Reshaping a nanobody against a Schistosoma mansoni calcium-binding protein

The target is a calcium-binding protein, or possibly one domain of it, from the blood fluke Schistosoma mansoni.

Target sequence: MVNRTEAAQLLKHLDRDKSGKISSQELMEFLHTVNCPFKKEQVEKFIKQHDKDGDGQLNTDELLDVLCS

The binder is a 125-residue nanobody, numbered sequentially along its chain rather than by an antibody scheme.

Starting sequence: EVQLLESGGGEVQPGGSLRLSCAASGFTSHFSIESWYRQAPGKQREWVSTIASASLFSYAESVKGRFTISRDNAKNTLYLQMSSLRAEDTAVYYCAKYVFVFDPSSGRLRIYDYWGQGTLVTVKP

Structure prediction before any mutation:
Amino acid sequence: MVNRTEAAQLLKHLDRDKSGKISSQELMEFLHTVNCPFKKEQVEKFIKQHDKDGDGQLNTDELLDVLCS
Amino acid sequence: EVQLLESGGGEVQPGGSLRLSCAASGFTSHFSIESWYRQAPGKQREWVSTIASASLFSYAESVKGRFTISRDNAKNTLYLQMSSLRAEDTAVYYCAKYVFVFDPSSGRLRIYDYWGQGTLVTVKP
């Protein structure tokens, strides 16, 4: 099980512009780095489904929801 | 010791179905991304499918609509349900697990990759 501390650290790793959130572009680039070539629309749809603020990005709580689902 | 153990490969006729399983053991409960890859004789290993969560998964175009990736986190098992199999699906199928571990001593996130031994799927001509 991923806990909140691990979700926060993952977010920190993925958040290259230090915005405090992860964008669809950052997540897609990360997945491609680990040889998981998700398509842009799949990642965007995923972010939209979990983005409670509607800003197109995931914060720590939203990332935790994703990782625990 | 951590292990990935694949099963479910075999011979099928075109149009047939198989379910591959990848049982993980010895892993701690960190976030992980799990994938299937395949390698046909004389070809490079190619990506088949990845699951990062129940709502984030993707497929190579060549298998979309025919293969379904899933996992059971309680059983630490990754699955690939294959249907409408074709001769070009003949390959050794590998599961892979990418584990993300925070290292507080360095302040860095570490990514470890683990691979199974492979299971052979043969679709008869």

The site combines hydrophobic residues on the target's helices, including L10, F30, L31, V34, F46, V66 and L67, with the loop from N35 to K39 and both ends of the chain. At the start, the nanobody's first binding loop, CDR1, lies by the target's N-terminus. CDR2 reaches target F38, F46 and V66, while CDR3 covers target Q9, H13, F30 and V34.

All structures and outcomes here are computed predictions, not measurements. Each step makes one or more substitutions in the incumbent, the best design so far, and is compared with it. Residues belong to the binder unless marked as the target's.

1. What does S58F do in CDR2? It ranks higher and becomes the incumbent. The serine lies against target F38 and hydrogen-bonds to target Q42; the phenylalanine instead packs against target L31 and Q42. Covering a hydrophobic helix residue plausibly outweighs the lost bond, though contacts shift elsewhere too, with F31 and framework Y37 gaining hydrogen bonds and S55 losing its bond to target H50.

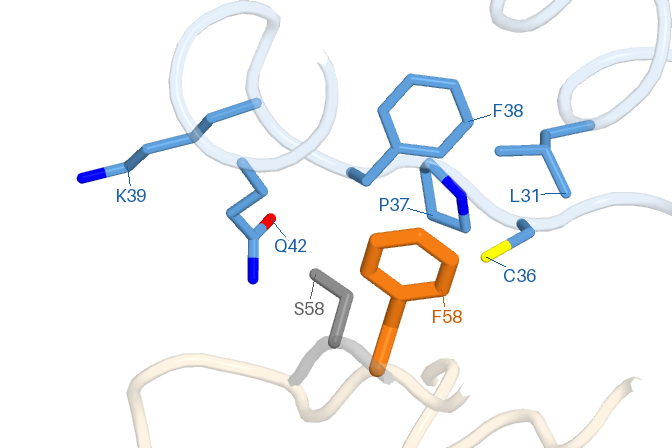
S58F near target L31, F38 and Q42, with the old side chain gray, the new one orange and target residues blue. These views use one predicted model apiece and draw its polar contacts as dashes; only those that persist from model to model count as bonds in the text.

2. How does S29G fare in CDR1? It is predicted to be tolerated, and the incumbent stays. The serine only grazes target N3 and E6, and the glycine bonds to target N3 through its own backbone. The side chain seems to contribute little.

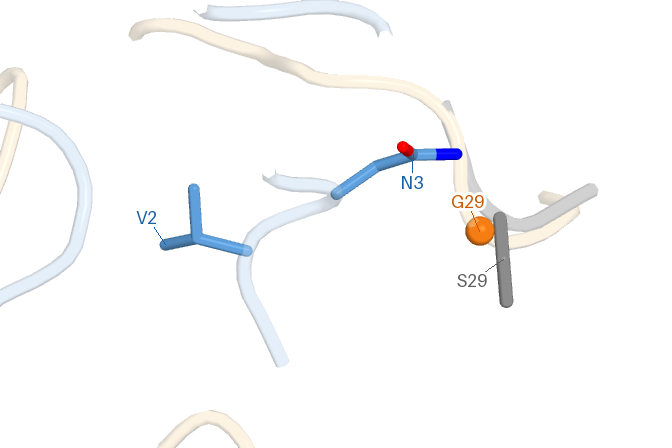
S29G beside target V2 and N3.

3. What comes of T50R+F58T+F102L? The variant is a poorer predicted binder, with no reliable placement on the target. In the incumbent, T50 rests on target C36, F58 on target L31 and Q42, and CDR3's F102 on target Q9 and L10. Removing aromatic surface or adding a long, charged arginine could disturb this packing, but the effects cannot be separated.

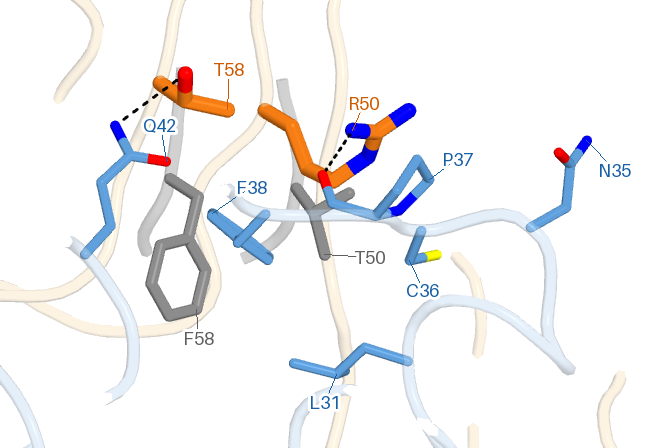
F58T and T50R with target L31, C36, F38 and Q42.

4. Does A54P+G107D change the ranking? Hardly, so it is not kept. In CDR2, proline packs more closely against target S69 than alanine does, while S53 and S55 lose their hydrogen bonds to that residue, which may cancel any benefit. Position 107 in CDR3 makes no lasting contact as either glycine or aspartate.

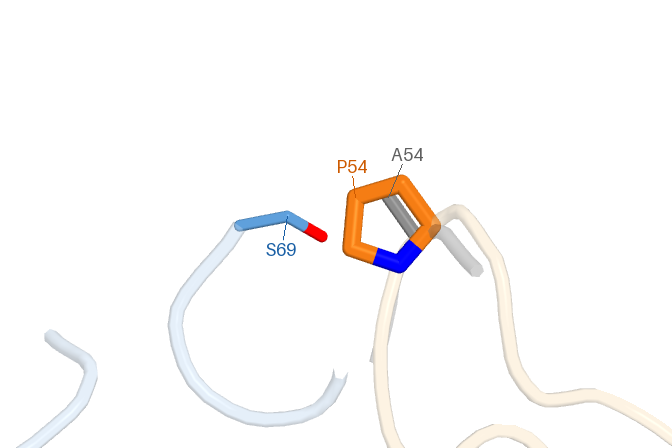
A54P next to target S69.

5. What happens with S55R in CDR2? It ranks about level with the incumbent, which stays. Serine bonds to target S69 through both backbone and side chain. Arginine keeps the backbone bond, packs against target V66 and S69, and bonds to the backbone of target D65. There appears to be room for a long side chain, but no net reward.

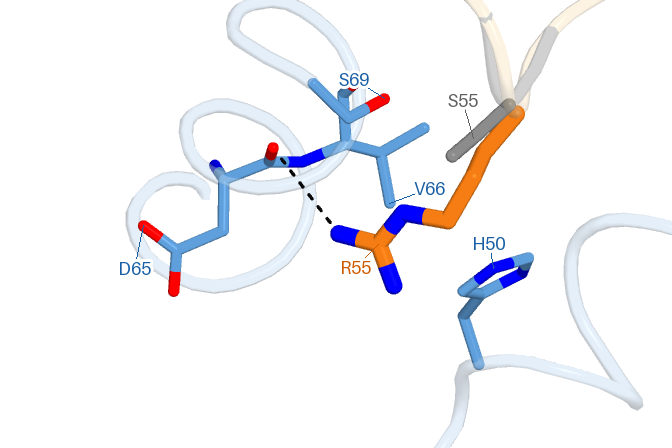
S55R among target H50, D65, V66 and S69.

6. Where does S53Y+L109F land? It is a large predicted loss, and the complex cannot be modelled with confidence. S53 in CDR2 nestles against target L67 and hydrogen-bonds to target S69 and the backbone of target V66, while L109 in CDR3 lies on target H13. Tyrosine may be too bulky for the serine's niche, although L109F could also contribute.

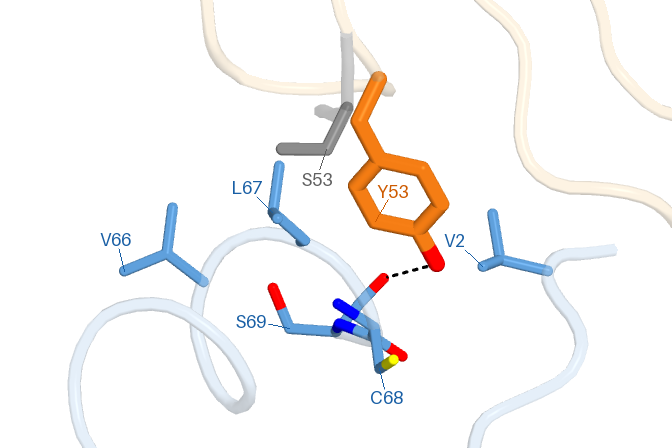
S53Y with target V2, V66, L67 and S69.

7. What is the effect of Y59H in CDR2? The substitution is predicted to be tolerated but is not carried forward. Tyrosine's backbone bonds to target Q42, whereas histidine merely brushes target F38. F58 also loses touch with target Q42, but new contacts from F31, A54 and L56 may compensate.

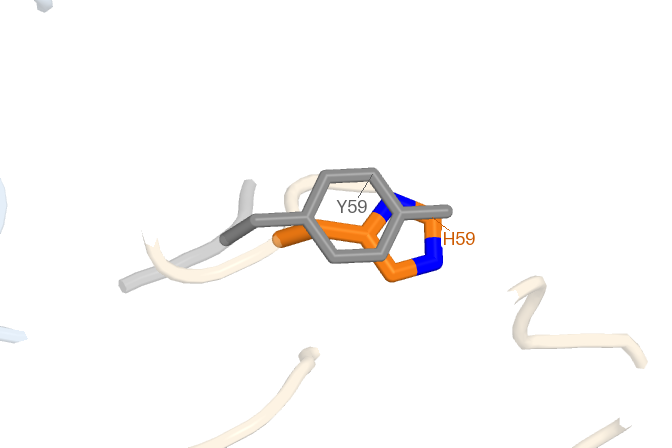
Y59H, with no target residue near enough to draw.

8. How does F31Y+A52V+S55T compare? It is a better predicted binder and takes over as the incumbent. In CDR1, tyrosine preserves the ring's packing against target A7, L10 and L67, swaps a backbone bond to target E6 for packing, and adds a hydrogen bond to the backbone of target L67. V52 only skims target L31 and L67. T55 retains serine's bonds to target S69 and now packs against it too. Modest additions to existing contacts may explain the gain, but no single substitution can take the credit.

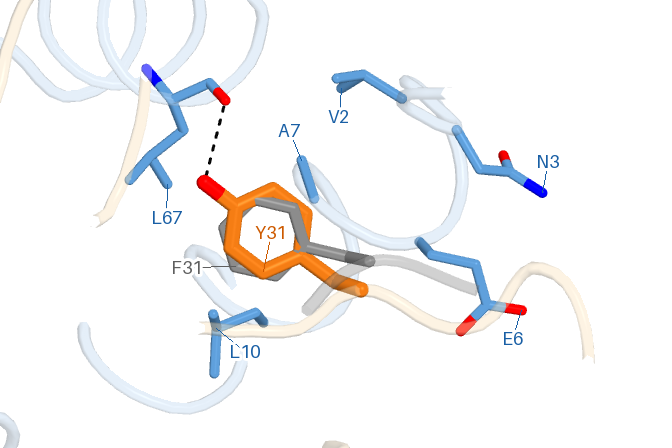
F31Y among target E6, A7, L10 and L67.

9. What does L109Q do in CDR3? It is predicted to be neutral, leaving the incumbent in place. Glutamine keeps leucine's contact with target H13 and also reaches target L10, so a polar residue seems acceptable here. Other contacts come and go: S32 gains a hydrogen bond to the backbone of target M1, while Y31, Y37 and S53 lose bonds.

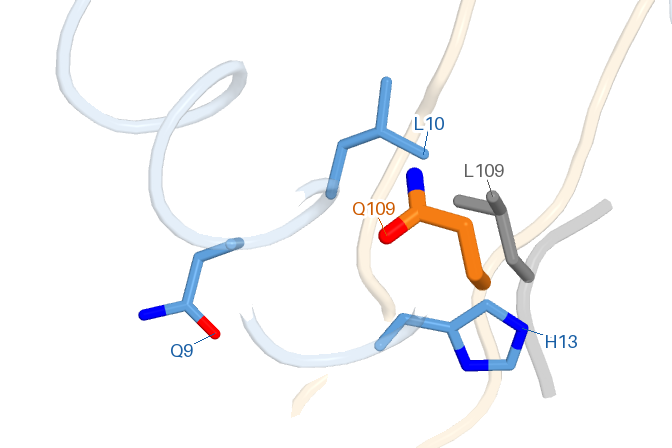
L109Q beside target Q9, L10 and H13.

10. How does V52M fare in CDR2? It ranks lower. Methionine packs against target L31 and L67, which valine scarcely reaches, but F58 loses its contact with target L31, Y31 its bond to target L67, and A54 its packing on target S69. The longer side chain apparently makes its contacts at its neighbours' expense.

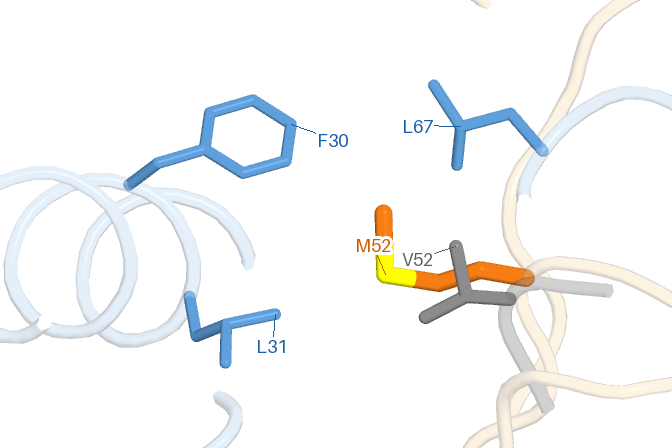
V52M with target F30, L31 and L67.

11. What follows from Y31F+S53A? The pair is predicted to be severely damaging, and no dependable pose emerges. Both substitutions remove a hydroxyl where the incumbent hydrogen-bonds to the target's C-terminal stretch: Y31 to target L67, and S53 to target V66 and S69. Earlier incumbents dock with F31, so suspicion falls more on S53A, though this step does not isolate it.

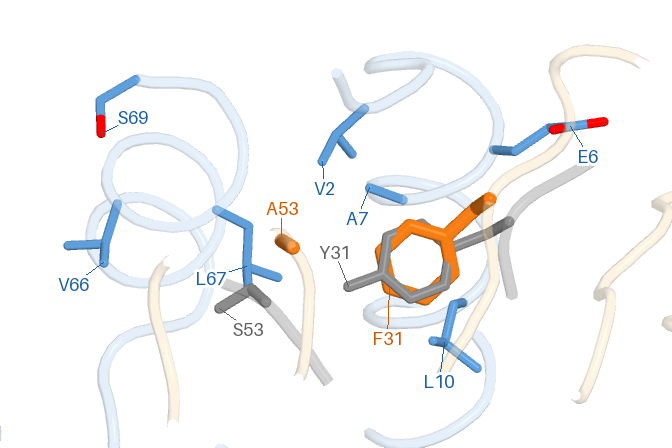
Y31F and S53A near target L10, V66, L67 and S69.

12. Where does S53Q+Y98F+L109I rank? Far lower, with its position on the target uncertain. Glutamine is polar but may be too long to reproduce the bonds of S53. In CDR3, Y98 packs against target V34 and bonds to its backbone, and phenylalanine lacks the hydroxyl for such a bond. Isoleucine changes the shape facing target H13. Any of these could matter.

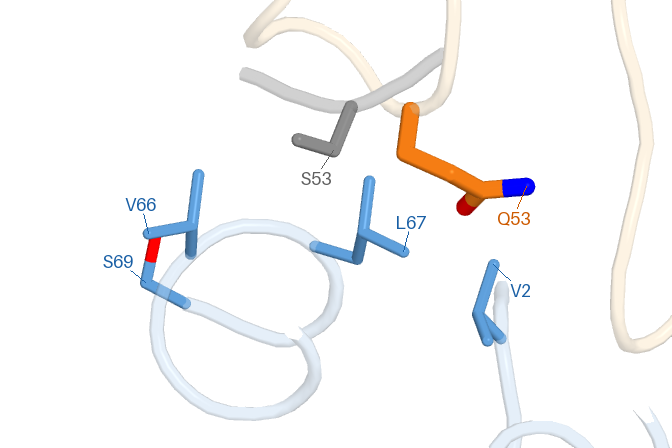
S53Q beside target V2, V66, L67 and S69.

13. What happens with T55M+F58L+Y98L? The result is a much poorer predicted binder, without a trustworthy structure to inspect. In the incumbent, T55 bonds to target S69, F58 covers target L31, Q42 and V43, and Y98 holds target V34. Since position 55 accepts arginine in step 5, losing the aromatic rings is the likelier explanation, though an unproven one.

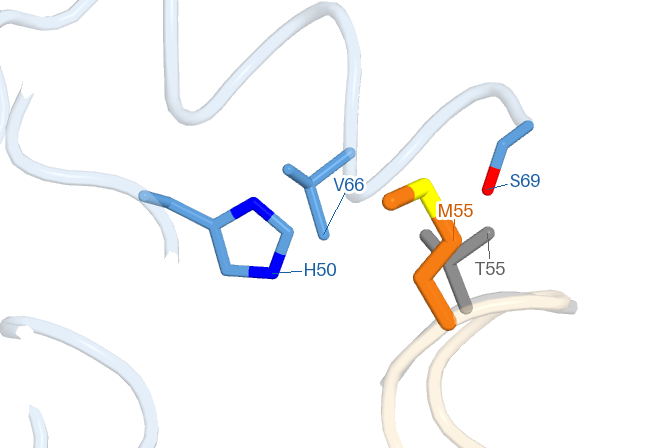
T55M with target H50, V66 and S69.

14. How does I33R+F58Y+I111V turn out? It brings a large predicted loss and no convincing pose. I33 in CDR1 sits against target F30, a hydrophobic setting where arginine's charge would probably be costly. F58Y adds a hydroxyl near target L31 and V43, which may also fit badly. I111 in CDR3 only grazes target T33, making it a less obvious suspect.

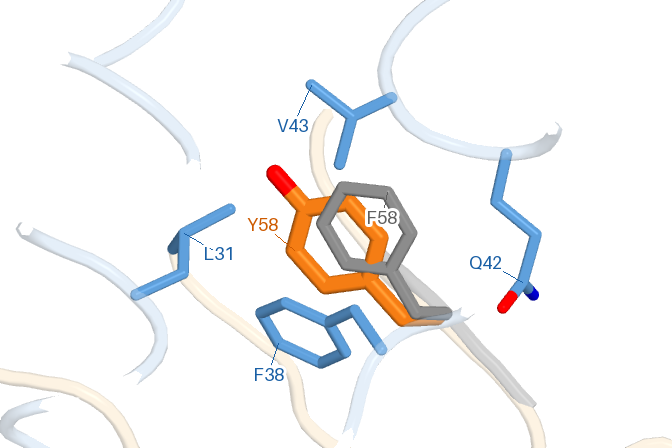
F58Y laid onto the incumbent's pose, with target L31, F38, Q42 and V43.

15. What comes of S53A+F58A? This variant ranks far lower and cannot be placed reliably. Alanine offers neither the hydroxyl that S53 presents to target V66 and S69 nor the ring that F58 spreads over target L31, Q42 and V43. CDR2 presumably loses support in both places, in unknown proportions.

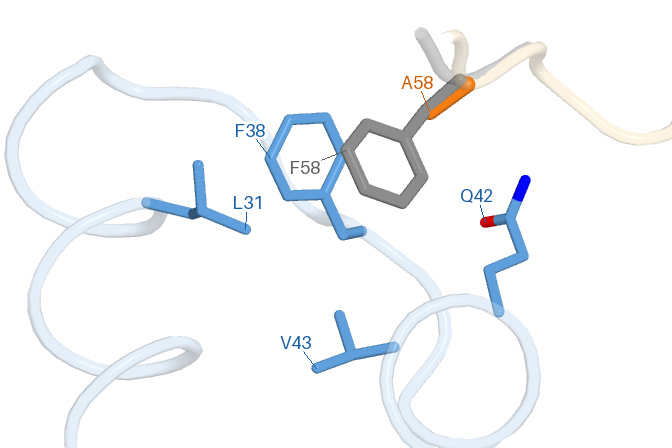
F58A overlaid on the incumbent's pose, near target L31, F38, Q42 and V43.

16. What is the effect of I33R+F100L? It is predicted to be strongly damaging, leaving the binding mode unresolved. Both original residues touch target F30, and F100 in CDR3 also covers target V34. Adding charge while shrinking a hydrophobic side chain probably suits this greasy patch poorly. The recurrence of I33R from step 14 is suggestive, but neither step tests it alone.

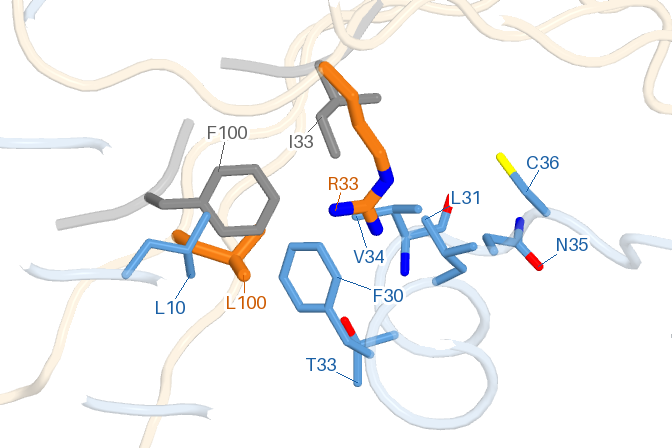
F100L and I33R laid onto the incumbent's pose, with target L10, F30 and V34.

17. How does H30K+S53Q+Y98N compare? It is a far poorer predicted binder, and its new contacts cannot be read with confidence. Each substitution replaces a hydrogen-bonding residue: CDR1's H30 pairs with target E6, S53 with target V66 and S69, and Y98 with target V34. Lysine could in principle suit the acidic glutamate, and all the replacements are polar, which suggests that reach and shape matter as well.

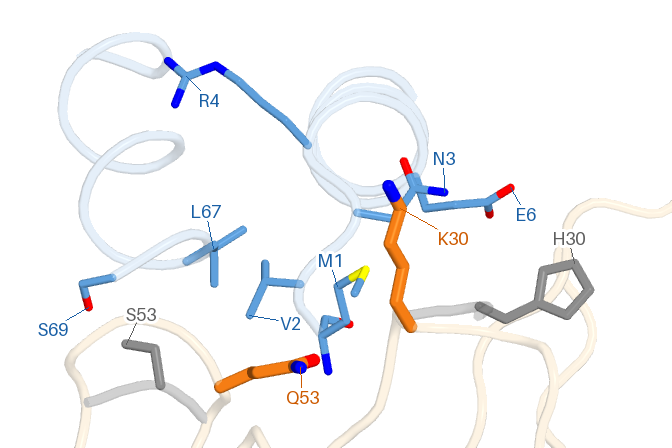
S53Q and H30K overlaid on the incumbent's pose, near target V2, E6, L67 and S69.

18. What does I33V+F102V do? It is predicted to be advantageous and becomes the incumbent. Position 33 stays hydrophobic and shifts its contact from target F30 to target V34, while V102 still meets target Q9 without a ring. F58 now reaches target C36, I111 packs against target T33, and framework E61 forms a salt bridge with target K39, although Y37 and Y59 lose hydrogen bonds. The smaller side chains may let the nanobody settle better, but their separate roles are unknown.

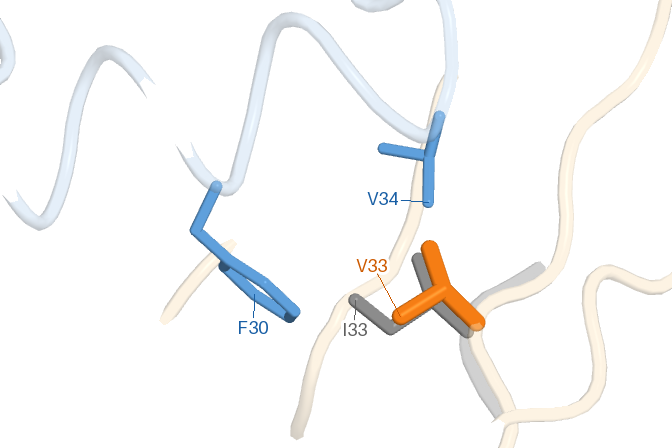
I33V beside target F30 and V34.

19. Where does A54Q in CDR2 land? It ranks lower and is set aside. Alanine and glutamine both rest against target S69, so the contacts do not explain the predicted loss.

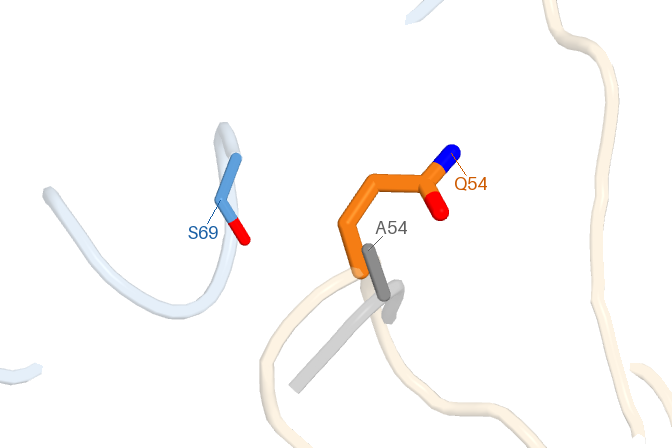
A54Q next to target S69.

The best design overall comes from step 18 and carries F31Y+I33V+A52V+S55T+S58F+F102V. It ranks far higher than the start, and its predicted interface is moderately confident.

Final sequence: EVQLLESGGGEVQPGGSLRLSCAASGFTSHYSVESWYRQAPGKQREWVSTIVSATLFFYAESVKGRFTISRDNAKNTLYLQMSSLRAEDTAVYYCAKYVFVVDPSSGRLRIYDYWGQGTLVTVKP

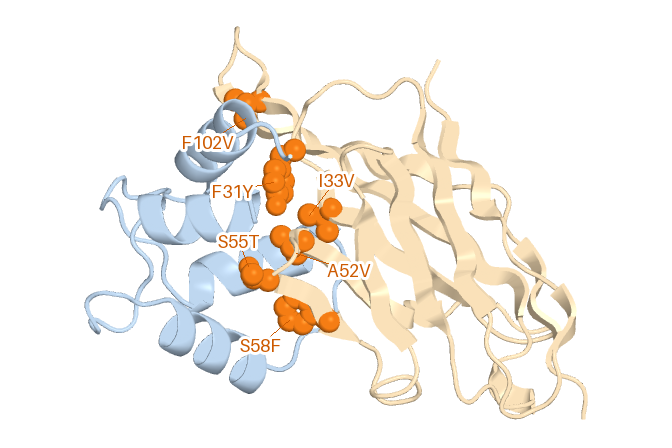
The whole final complex, with the target pale blue, the binder pale orange and side chains that differ from the start as orange spheres.

So what does this target want from a binder? The predictions favor hydrophobic cover for its helices. Phenylalanine at 58, against target L31, C36, F38 and Q42, is the only gain traced to a single substitution. Y98, F100 and a small hydrophobic residue at 33 cover the patch around target F30 and V34, and L56 meets target F46 and V66. On the target's central loop, W47 and T50 supply packing, and acidic E61 pairs with target K39.

At the target's C-terminus, the predictions favor well-placed hydroxyls: tyrosine at 31, which spans target L10 and L67, serine at 53, and threonine at 55. Compact residues appear to suit positions 52 and 54 nearby, and valine suffices at 102. Positions 29, 55, 59, 107 and 109 show some latitude.

The predictions argue against methionine at 52 and glutamine at 54, each tested alone. They also disfavor every variant that replaces S53, F58, Y98 or F100, or puts arginine at 33 or 50. Those substitutions always come with others, so they mark places for caution without establishing the cost of any one change.